The target was an mRNA interferase from Bacillaceae.

Target sequence: MNVNKGDVYLADLGKGIESEQGGIRPVVIVSNHINNCYSPTVTIVPVTGQITEAKLPTHVELGFLINQERKSVVLVEQIKTISKKRLLQFITSLDSKLIDEIDDSISIQMQLVDF

Starting nanobody, numbered sequentially rather than by an antibody scheme: QVQLVETGGGLVQAGGSLRLSCATSGFILSKNILGWYRQAPGKERELVASILSDGNIDYADSVKGRFTISRDNAKNTISLEMNSLKPDDTAVYYCNIVDEENDFLTNWGQGTQVTVSS

Computed backbone of the complex, before any changes:
């Protein structure tokens, strides 16, 4: 399976605990090219249609990209590694501006930058 | 109330055909992600076929060309036409809706058994 950074896939994340994003939902591939070519796993950030908690600086809005009638948000703070076998169906690819926003949010999440 | 009820499973000889149907209520099918999954004994549940809300369809490689997923928005049904069945297709088949209008909430039917004899 050949995946690229910035691709959006439908993925089976399994059962989450409490606020963990689980179930079958869109995810964004954020792992680098070398990982995506050679590893059986990928690093992802999940997509949600609702923010049920306080808004965080690590939330990246996708607007209507995933659903034409409802806005969606990437929860970068819930970054995780999953098996490529959990990837079900390709949905779309994000443009470079959104990928840069997600990369910036990963830096915020890991406290690589001041905010 | 939301419901998904699968019908159409059964015993069939290899090379035969079956049509599975999933009666749904509480959903607008054209606005959601639809799927058929299957689980054989001792194996993990796997995706068989899916329809994204934009109408894009995908199939597992093992069923491509033999199975056809469809939806009927007026009848609120999701269907799986299964042709050229093989013993390896033996499993419990589940229909599934990912509710894009409700935070991608996953909804499963109870499953219907398909058994393909050689």
């Amino acid at each position: 399976m050949n995946v690229n950074k910035g691709d959006v896939y439908l993925a089976d994340l399994g059962k989450g605990i409490e606020s963990e994003q689980g179930g079958i939902r869109p995810v964004v591939i954020v792992s680098n090219h070398i990982n995506n070519c050679y590893s059986p796993t990928v690093t992802i950030v999940p997509v949600t249609g609702q923010i049920t908690e306080a808004k965080l600086p690590t939330h990246v809005e996708l607007g209507f990209l995933i659903n034409q009638e409802r806005k969606s948000v990437v929860l970068v703070e819930q970054i995780k590694t999953i098996s490529k076998k959990r990837l079900l169906q390709f949905i779309t690819s994000l443009d470079s501006k959104l990928i840069d926003e997600i990369d910036d949010s990963i830096s915020i999440q890991m406290q690589l930058v001041d905010f | 109330q939301v419901q998904l009820v699968e019908t159409g499973g059964g015993l069939v000889q290899a090379g035969g055909s079956l049509r599975l149907s999933c009666a749904t209520s509480g959903f607008i099918l054209s606005k959601n992600i639809l799927g058929w999954y299957r689980q054989a004994p001792g194996k993990e549940r796997e995706l068989v076929a899916s329809i994204l809300s934009d109408g894009n369809i995908d199939y597992a490689d093992s069923v491509k060309g033999r199975f056809t997923i469809s939806r009927d928005n007026a009848k609120n049904t999701i269907s799986l036409e299964m042709n050229s069945l093989k013993p390896d297709d033996t499993a419990v088949y589940y229909c599934n809706i990912v509710d894009e209008e409700n935070d991608f909430l996953t909804n499963w039917g109870q499953g219907t058994q398909v058994t393909v004899s050689s």

All structures and effects on binding described here came from computational prediction, not from measurement.

## Mutant 1: V98A and E100S

V98A with E100S was predicted to bind far more weakly than the parent, here the starting nanobody. In its CDR3, V98 had packed against target I24, while E100 lay against target N67 and hydrogen-bonded to it. The shorter side chains may have fallen short of these partners, but the mutant gave no reliable complex to inspect.

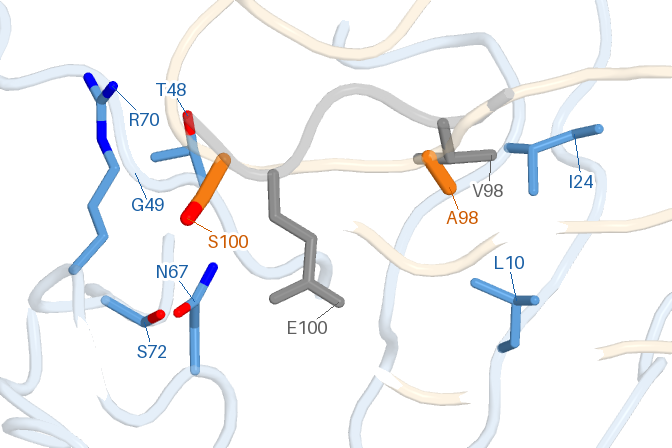
V98A and E100S near target I24 and N67, with old side chains in gray, new ones in orange and target residues in blue. Dashes in these pictures mark polar contacts in a single prediction; a bond that most other predictions lack is treated as absent in the text.

## Mutant 2: L52K and D103T

L52K and D103T together lowered predicted affinity sharply, leaving the binding mode uncertain. L52 in CDR2 had rested on target Q89 and I91. D103 in CDR3 had formed a salt bridge with target R25, hydrogen-bonded to target R25, T48 and G49, and touched target Q50. Either a charge beside isoleucine or a disrupted polar network could have been responsible.

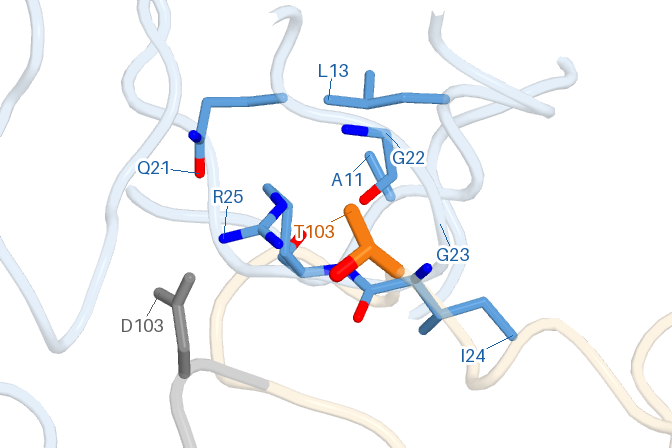
D103T, overlaid on the parent's pose, with target G23, I24 and R25.

## Mutant 3: F104L

F104L alone made a much poorer predicted binder, with no dependable placement on the target. The parent's CDR3 phenylalanine had packed against target R25, P26, V47 and T48. Leucine is also hydrophobic, so the loss suggested that this site needed the size or flat face of the ring.

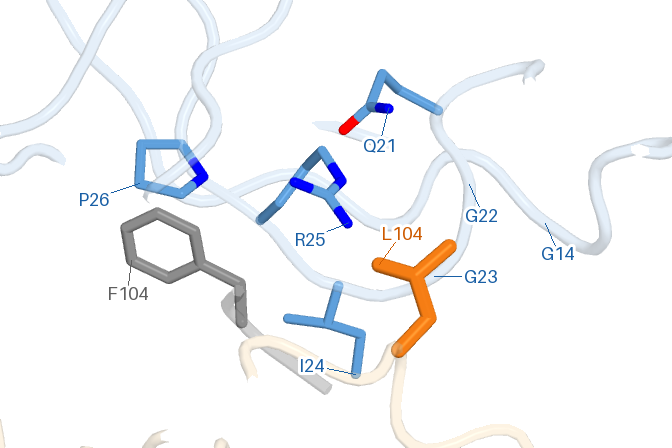
F104L, superimposed on the parent's pose, near target I24, R25 and P26.

## Mutant 4: I33H and D58Q

The combination of I33H and D58Q underperformed badly in silico. I33 in CDR1 had contacted target L10, and D58 in CDR2 had lain against target Q89. A polar histidine was plausibly a poor partner for leucine, but without a trustworthy complex the two effects could not be separated.

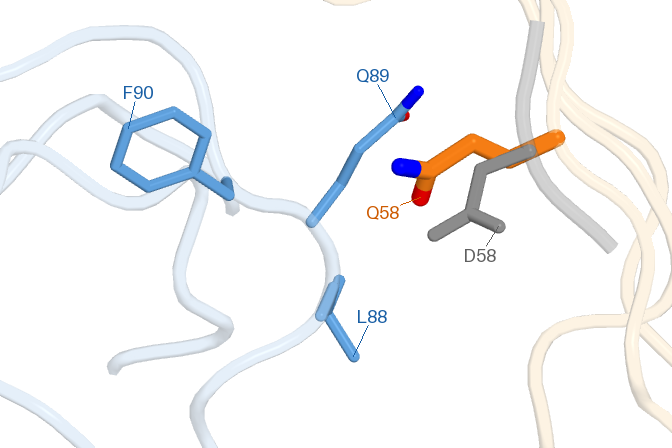
D58Q beside target L88, Q89 and F90.

## Mutant 5: S50T

S50T left predicted affinity essentially unchanged and was not retained. Threonine kept a hydroxyl at this CDR2 position and, like serine, hydrogen-bonded to target Q89, so the extra methyl appeared to be tolerated. Binder E101 also moved away from the like charge of target E69, with no evident net benefit.

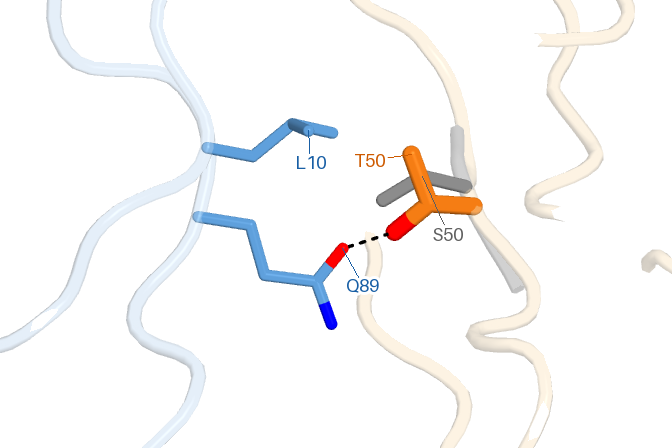
S50T with target L10 and Q89.

## Mutant 6: E101L and D103N

With E101L and D103N in CDR3, the nanobody was a better predicted binder and became the parent. E101 had sat close to target E69, acid beside acid. L101 instead packed on target R70 and made a backbone hydrogen bond with it. N103 gave up the salt bridge and hydrogen bond to target R25, but kept the bonds to target T48 and the G49 backbone and added one to the Q50 backbone.

Relief of repulsion and new packing may have contributed, though neither replacement was tested alone. The salt bridge was apparently dispensable in this combination.

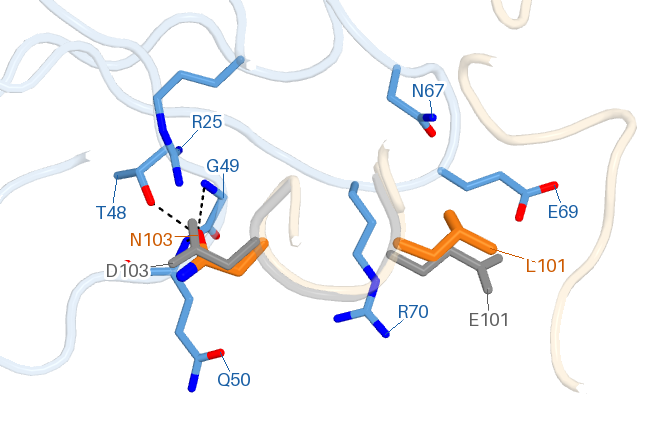
E101L and D103N among target R25, T48, G49, Q50, E69 and R70.

## Mutant 7: S53L

S53L was predicted to diminish binding greatly. The CDR2 serine had only grazed target I66 and N67, whereas leucine packed against target N67. In CDR3, N103 regained a backbone hydrogen bond with target R25 but lost its bond to target Q50, and F104 lost contact with target V47 and I66. Added bulk at the edge seemed to have unsettled more valuable contacts elsewhere.

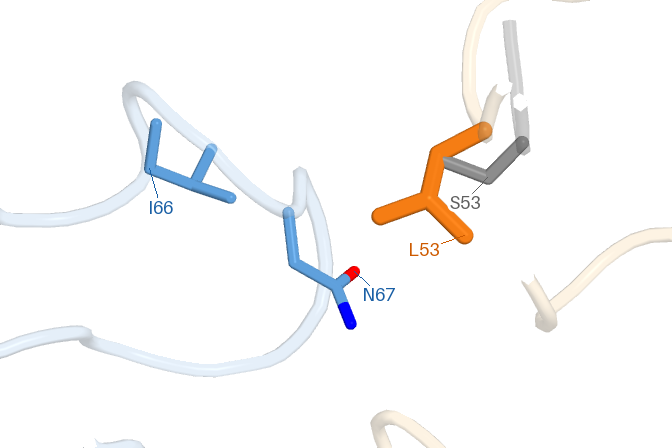
S53L next to target I66 and N67.

## Mutant 8: N56F and D58F

Introducing N56F and D58F into CDR2 gave a far lower predicted affinity and no credible docking arrangement. D58 had packed on target Q89, which N56 had only brushed. Two aromatic rings may have crowded this polar residue.

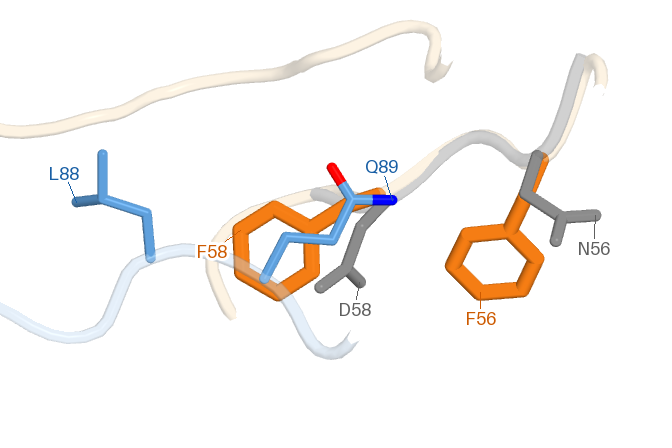
N56F and D58F, placed on the parent's pose, by target L88 and Q89.

## Mutant 9: I33V and L52T

The I33V and L52T mutant was predicted to bind much more weakly, and its position on the target was unresolved. Both replacements trimmed hydrophobic side chains, one facing target L10 and the other target Q89 and I91. Reduced nonpolar coverage of these strand residues was a reasonable explanation.

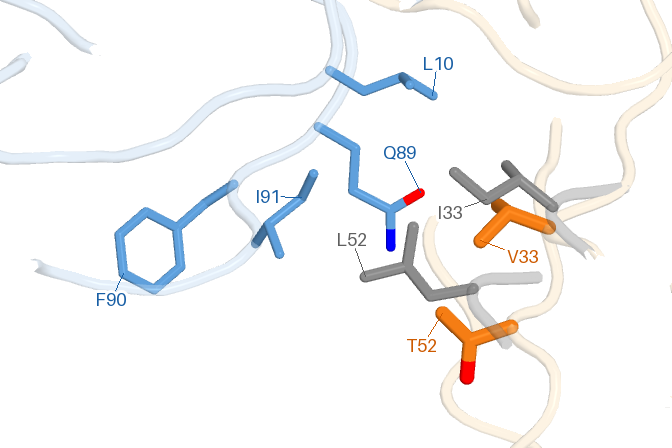
I33V and L52T, overlaid on the parent's pose, with target L10, Q89 and I91.

## Mutant 10: N56S and T106F

N56S paired with T106F fell far below the parent in silico, yielding no convincing complex. N56 had made little contact, but T106 in CDR3 had both packed on target I24 and hydrogen-bonded to its backbone. Phenylalanine lacks a hydroxyl and needs more room, making it the likelier cause, though this was not isolated.

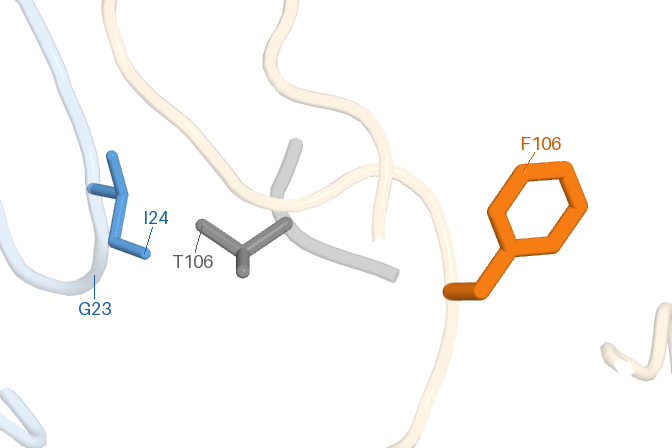
T106F, set on the parent's pose, near target G23 and I24.

## Mutant 11: L101D and N103F

L101D and N103F produced a steep drop in predicted affinity, and no pose could be trusted. Aspartate replaced the leucine that had packed on target R70, returning an acid to the vicinity of target E69. Phenylalanine removed the amide from the hydrogen-bonding site at target T48, G49 and Q50. Either could have disturbed CDR3.

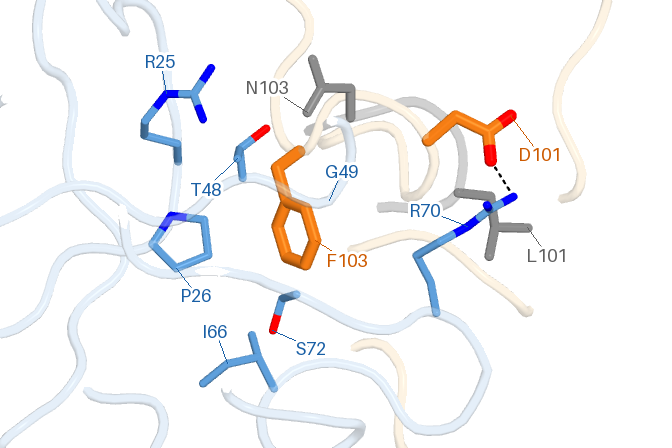
L101D and N103F amid target R25, T48, G49 and R70.

## Mutant 12: I33K

On its own, I33K was predicted to diminish binding severely. No reliable complex formed in the prediction. Isoleucine had given target L10 a nonpolar partner, and a charged amine there would probably have been costly to shield from water.

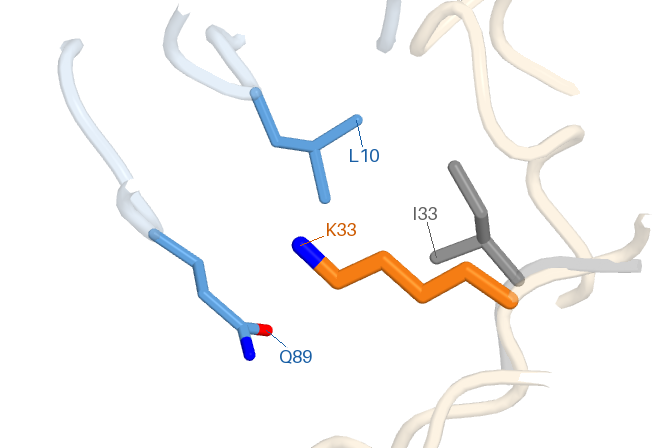
I33K, superimposed on the parent's pose, facing target L10 and Q89.

## Mutant 13: E100Q

E100Q outperformed the parent in silico and was carried forward. Glutamine still packed on target N67, and the hydrogen bond between them now involved backbone. Neighbouring L101 gained contact with target E69, while F104 lost its packing on target I66 and T106 its packing on target I24. Removing another negative charge from the loop near target E69 may have helped, as the mixed contact changes did not explain the gain by themselves.

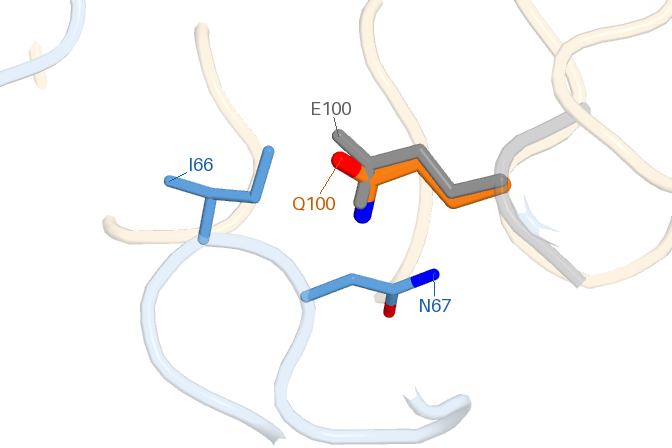
E100Q alongside target I66 and N67.

## Mutant 14: N56S and F104M

Combining N56S with F104M gave a much poorer predicted binder. Residue 56 remained in marginal contact with target Q89, methionine touched target R25, P26 and T48 just as phenylalanine had, and T106 recovered its packing on target I24. These contacts did not account for the loss. As with F104L, the missing ring was a plausible cause, although N56S could not be excluded.

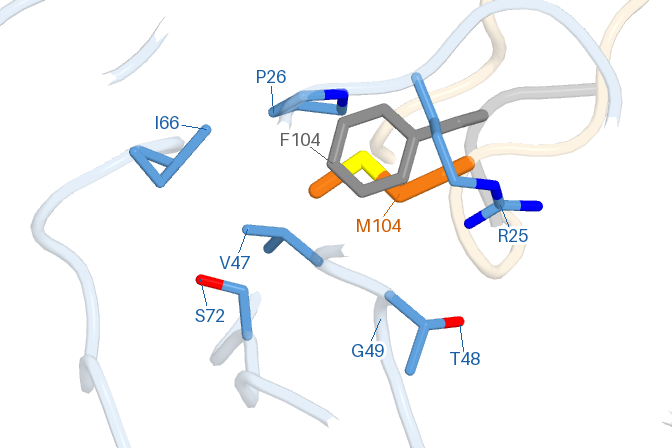
F104M among target R25, P26, V47 and T48.

## Mutant 15: V98W and Q100E

Predicted affinity was far lower with V98W and Q100E, and the binding geometry was undetermined. Q100E, facing target N67, merely restored the previous parent, which had docked convincingly, so the further loss pointed to V98W. Tryptophan was probably too large for the space valine had occupied against target I24.

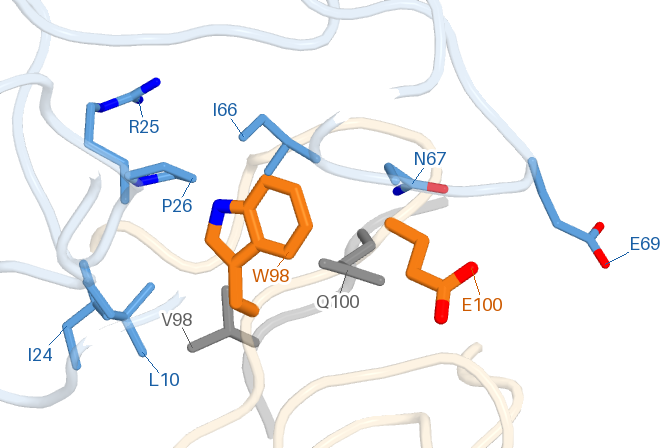
V98W and Q100E with target I24, N67 and E69.

## Mutant 16: S50N and F104E

S50N together with F104E was predicted to bind far more weakly. N50 preserved the hydrogen bond to target Q89. E104 still touched target R25 and T48, and gained a salt bridge with the former and a hydrogen bond to the target G49 backbone, but lost contact with target P26. The new polar bonds apparently could not substitute for aromatic packing, though S50N may have shared the cost.

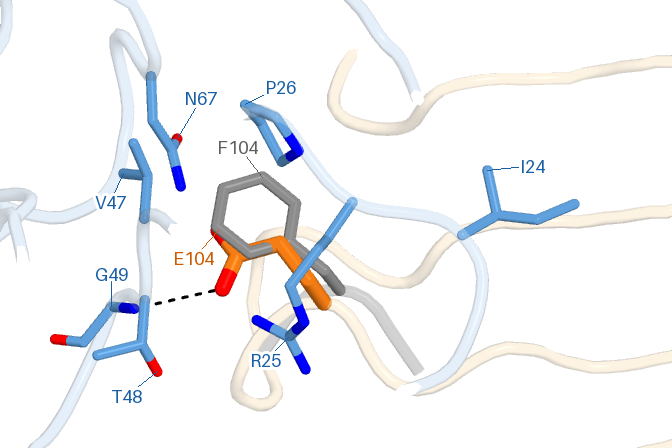
F104E near target R25, P26, T48 and G49.

## Mutant 17: L52W and F104S

The mutant carrying L52W and F104S underperformed by a wide margin in silico and could not be placed with confidence. Serine would have left most of the space against target R25, P26 and T48 empty, while tryptophan may have overfilled the leucine's site on target Q89 and I91.

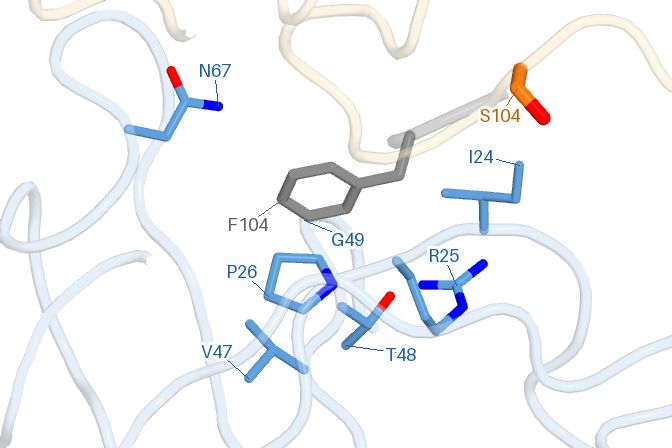
F104S, overlaid on the parent's pose, with target R25, P26, V47 and T48.

## Mutant 18: D58A and T106N

D58A and T106N were predicted to boost binding, and both entered the parent. Alanine kept the packing on target Q89 without a charge. N106 retained threonine's hydrogen bond to the target I24 backbone and added packing on target G23 and I24. Meanwhile, N103 exchanged its hydrogen bonds to target T48 and G49 for packing on target G49. A closer fit at 106 or the loss of an acid at 58 could have supplied the gain.

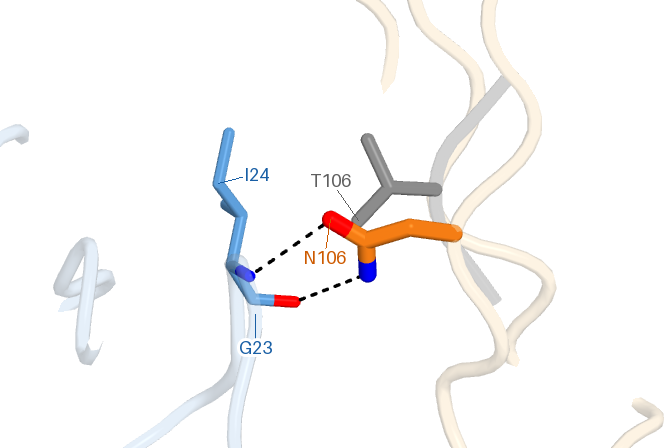
T106N against target G23 and I24.

## Mutant 19: I33R and I57V

I33R with I57V made a far poorer predicted binder, lacking any well-supported pose. I57 in CDR2 had scarcely reached target Q89, and valine was a conservative replacement. Arginine brought a charge to the position facing target L10, so the resemblance to I33K made it the more probable cause.

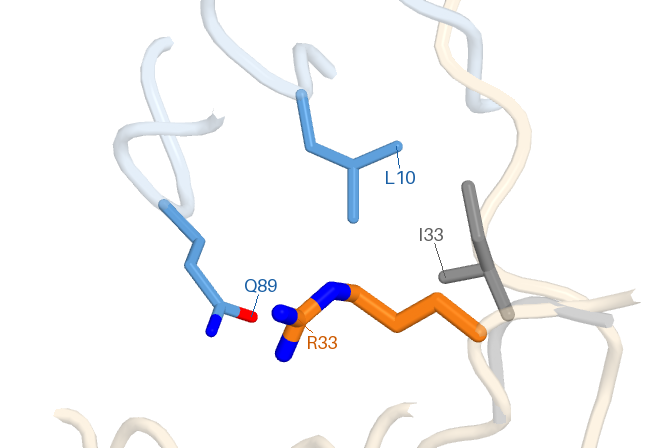
I33R, placed on the parent's pose, near target L10 and Q89.

## The design and its interface

The best design was mutant 18, which carried D58A, E100Q, E101L, D103N and T106N. It had a confidently modelled interface and was predicted to bind far more tightly than the starting nanobody.

Final sequence: QVQLVETGGGLVQAGGSLRLSCATSGFILSKNILGWYRQAPGKERELVASILSDGNIAYADSVKGRFTISRDNAKNTISLEMNSLKPDDTAVYYCNIVDQLNNFLNNWGQGTQVTVSS

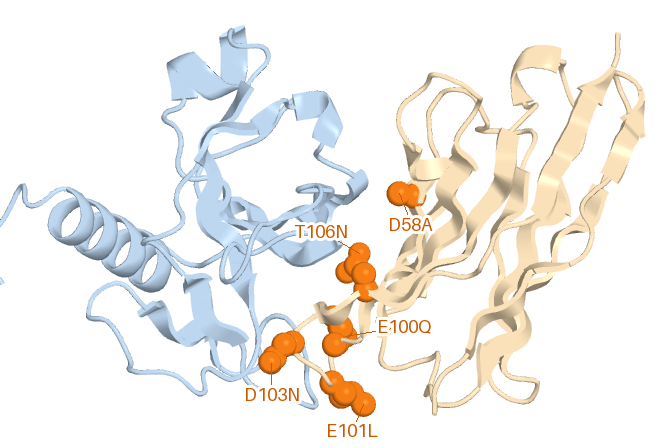
The whole final complex, with the target in pale blue, the binder in pale orange and side chains that differ from the start as orange spheres.

The predictions favored a closely fitted hydrophobic centre, with binder F104 on target R25, P26, V47 and T48, I33 on target L10, V98 on target I24, and L52 on target Q89 and I91. Every mutant altering one of these had much lower predicted affinity, although only F104L, I33K and, indirectly, V98W were isolated. Framework residues, never varied, completed the modelled interface: Y37 and W108 on target I24, Y37 and L47 on target L88, and R45 in a salt bridge with target D12. In CDR1, K31 paired with target E69.

Around that centre, the predictions favored neutral side chains. These were glutamine at binder position 100 against target N67, leucine at 101 against target E69 and R70, and asparagines at 103 and 106 bonding to the backbone of target Q50 and I24, respectively. Beside target Q89, serine or threonine suited position 50 and alanine was accommodated at 58. The predictions argued against losing the ring at 104, placing positive charge at 33, adding bulk at 53 or 98, and keeping acids in the stretch of CDR3 near target E69.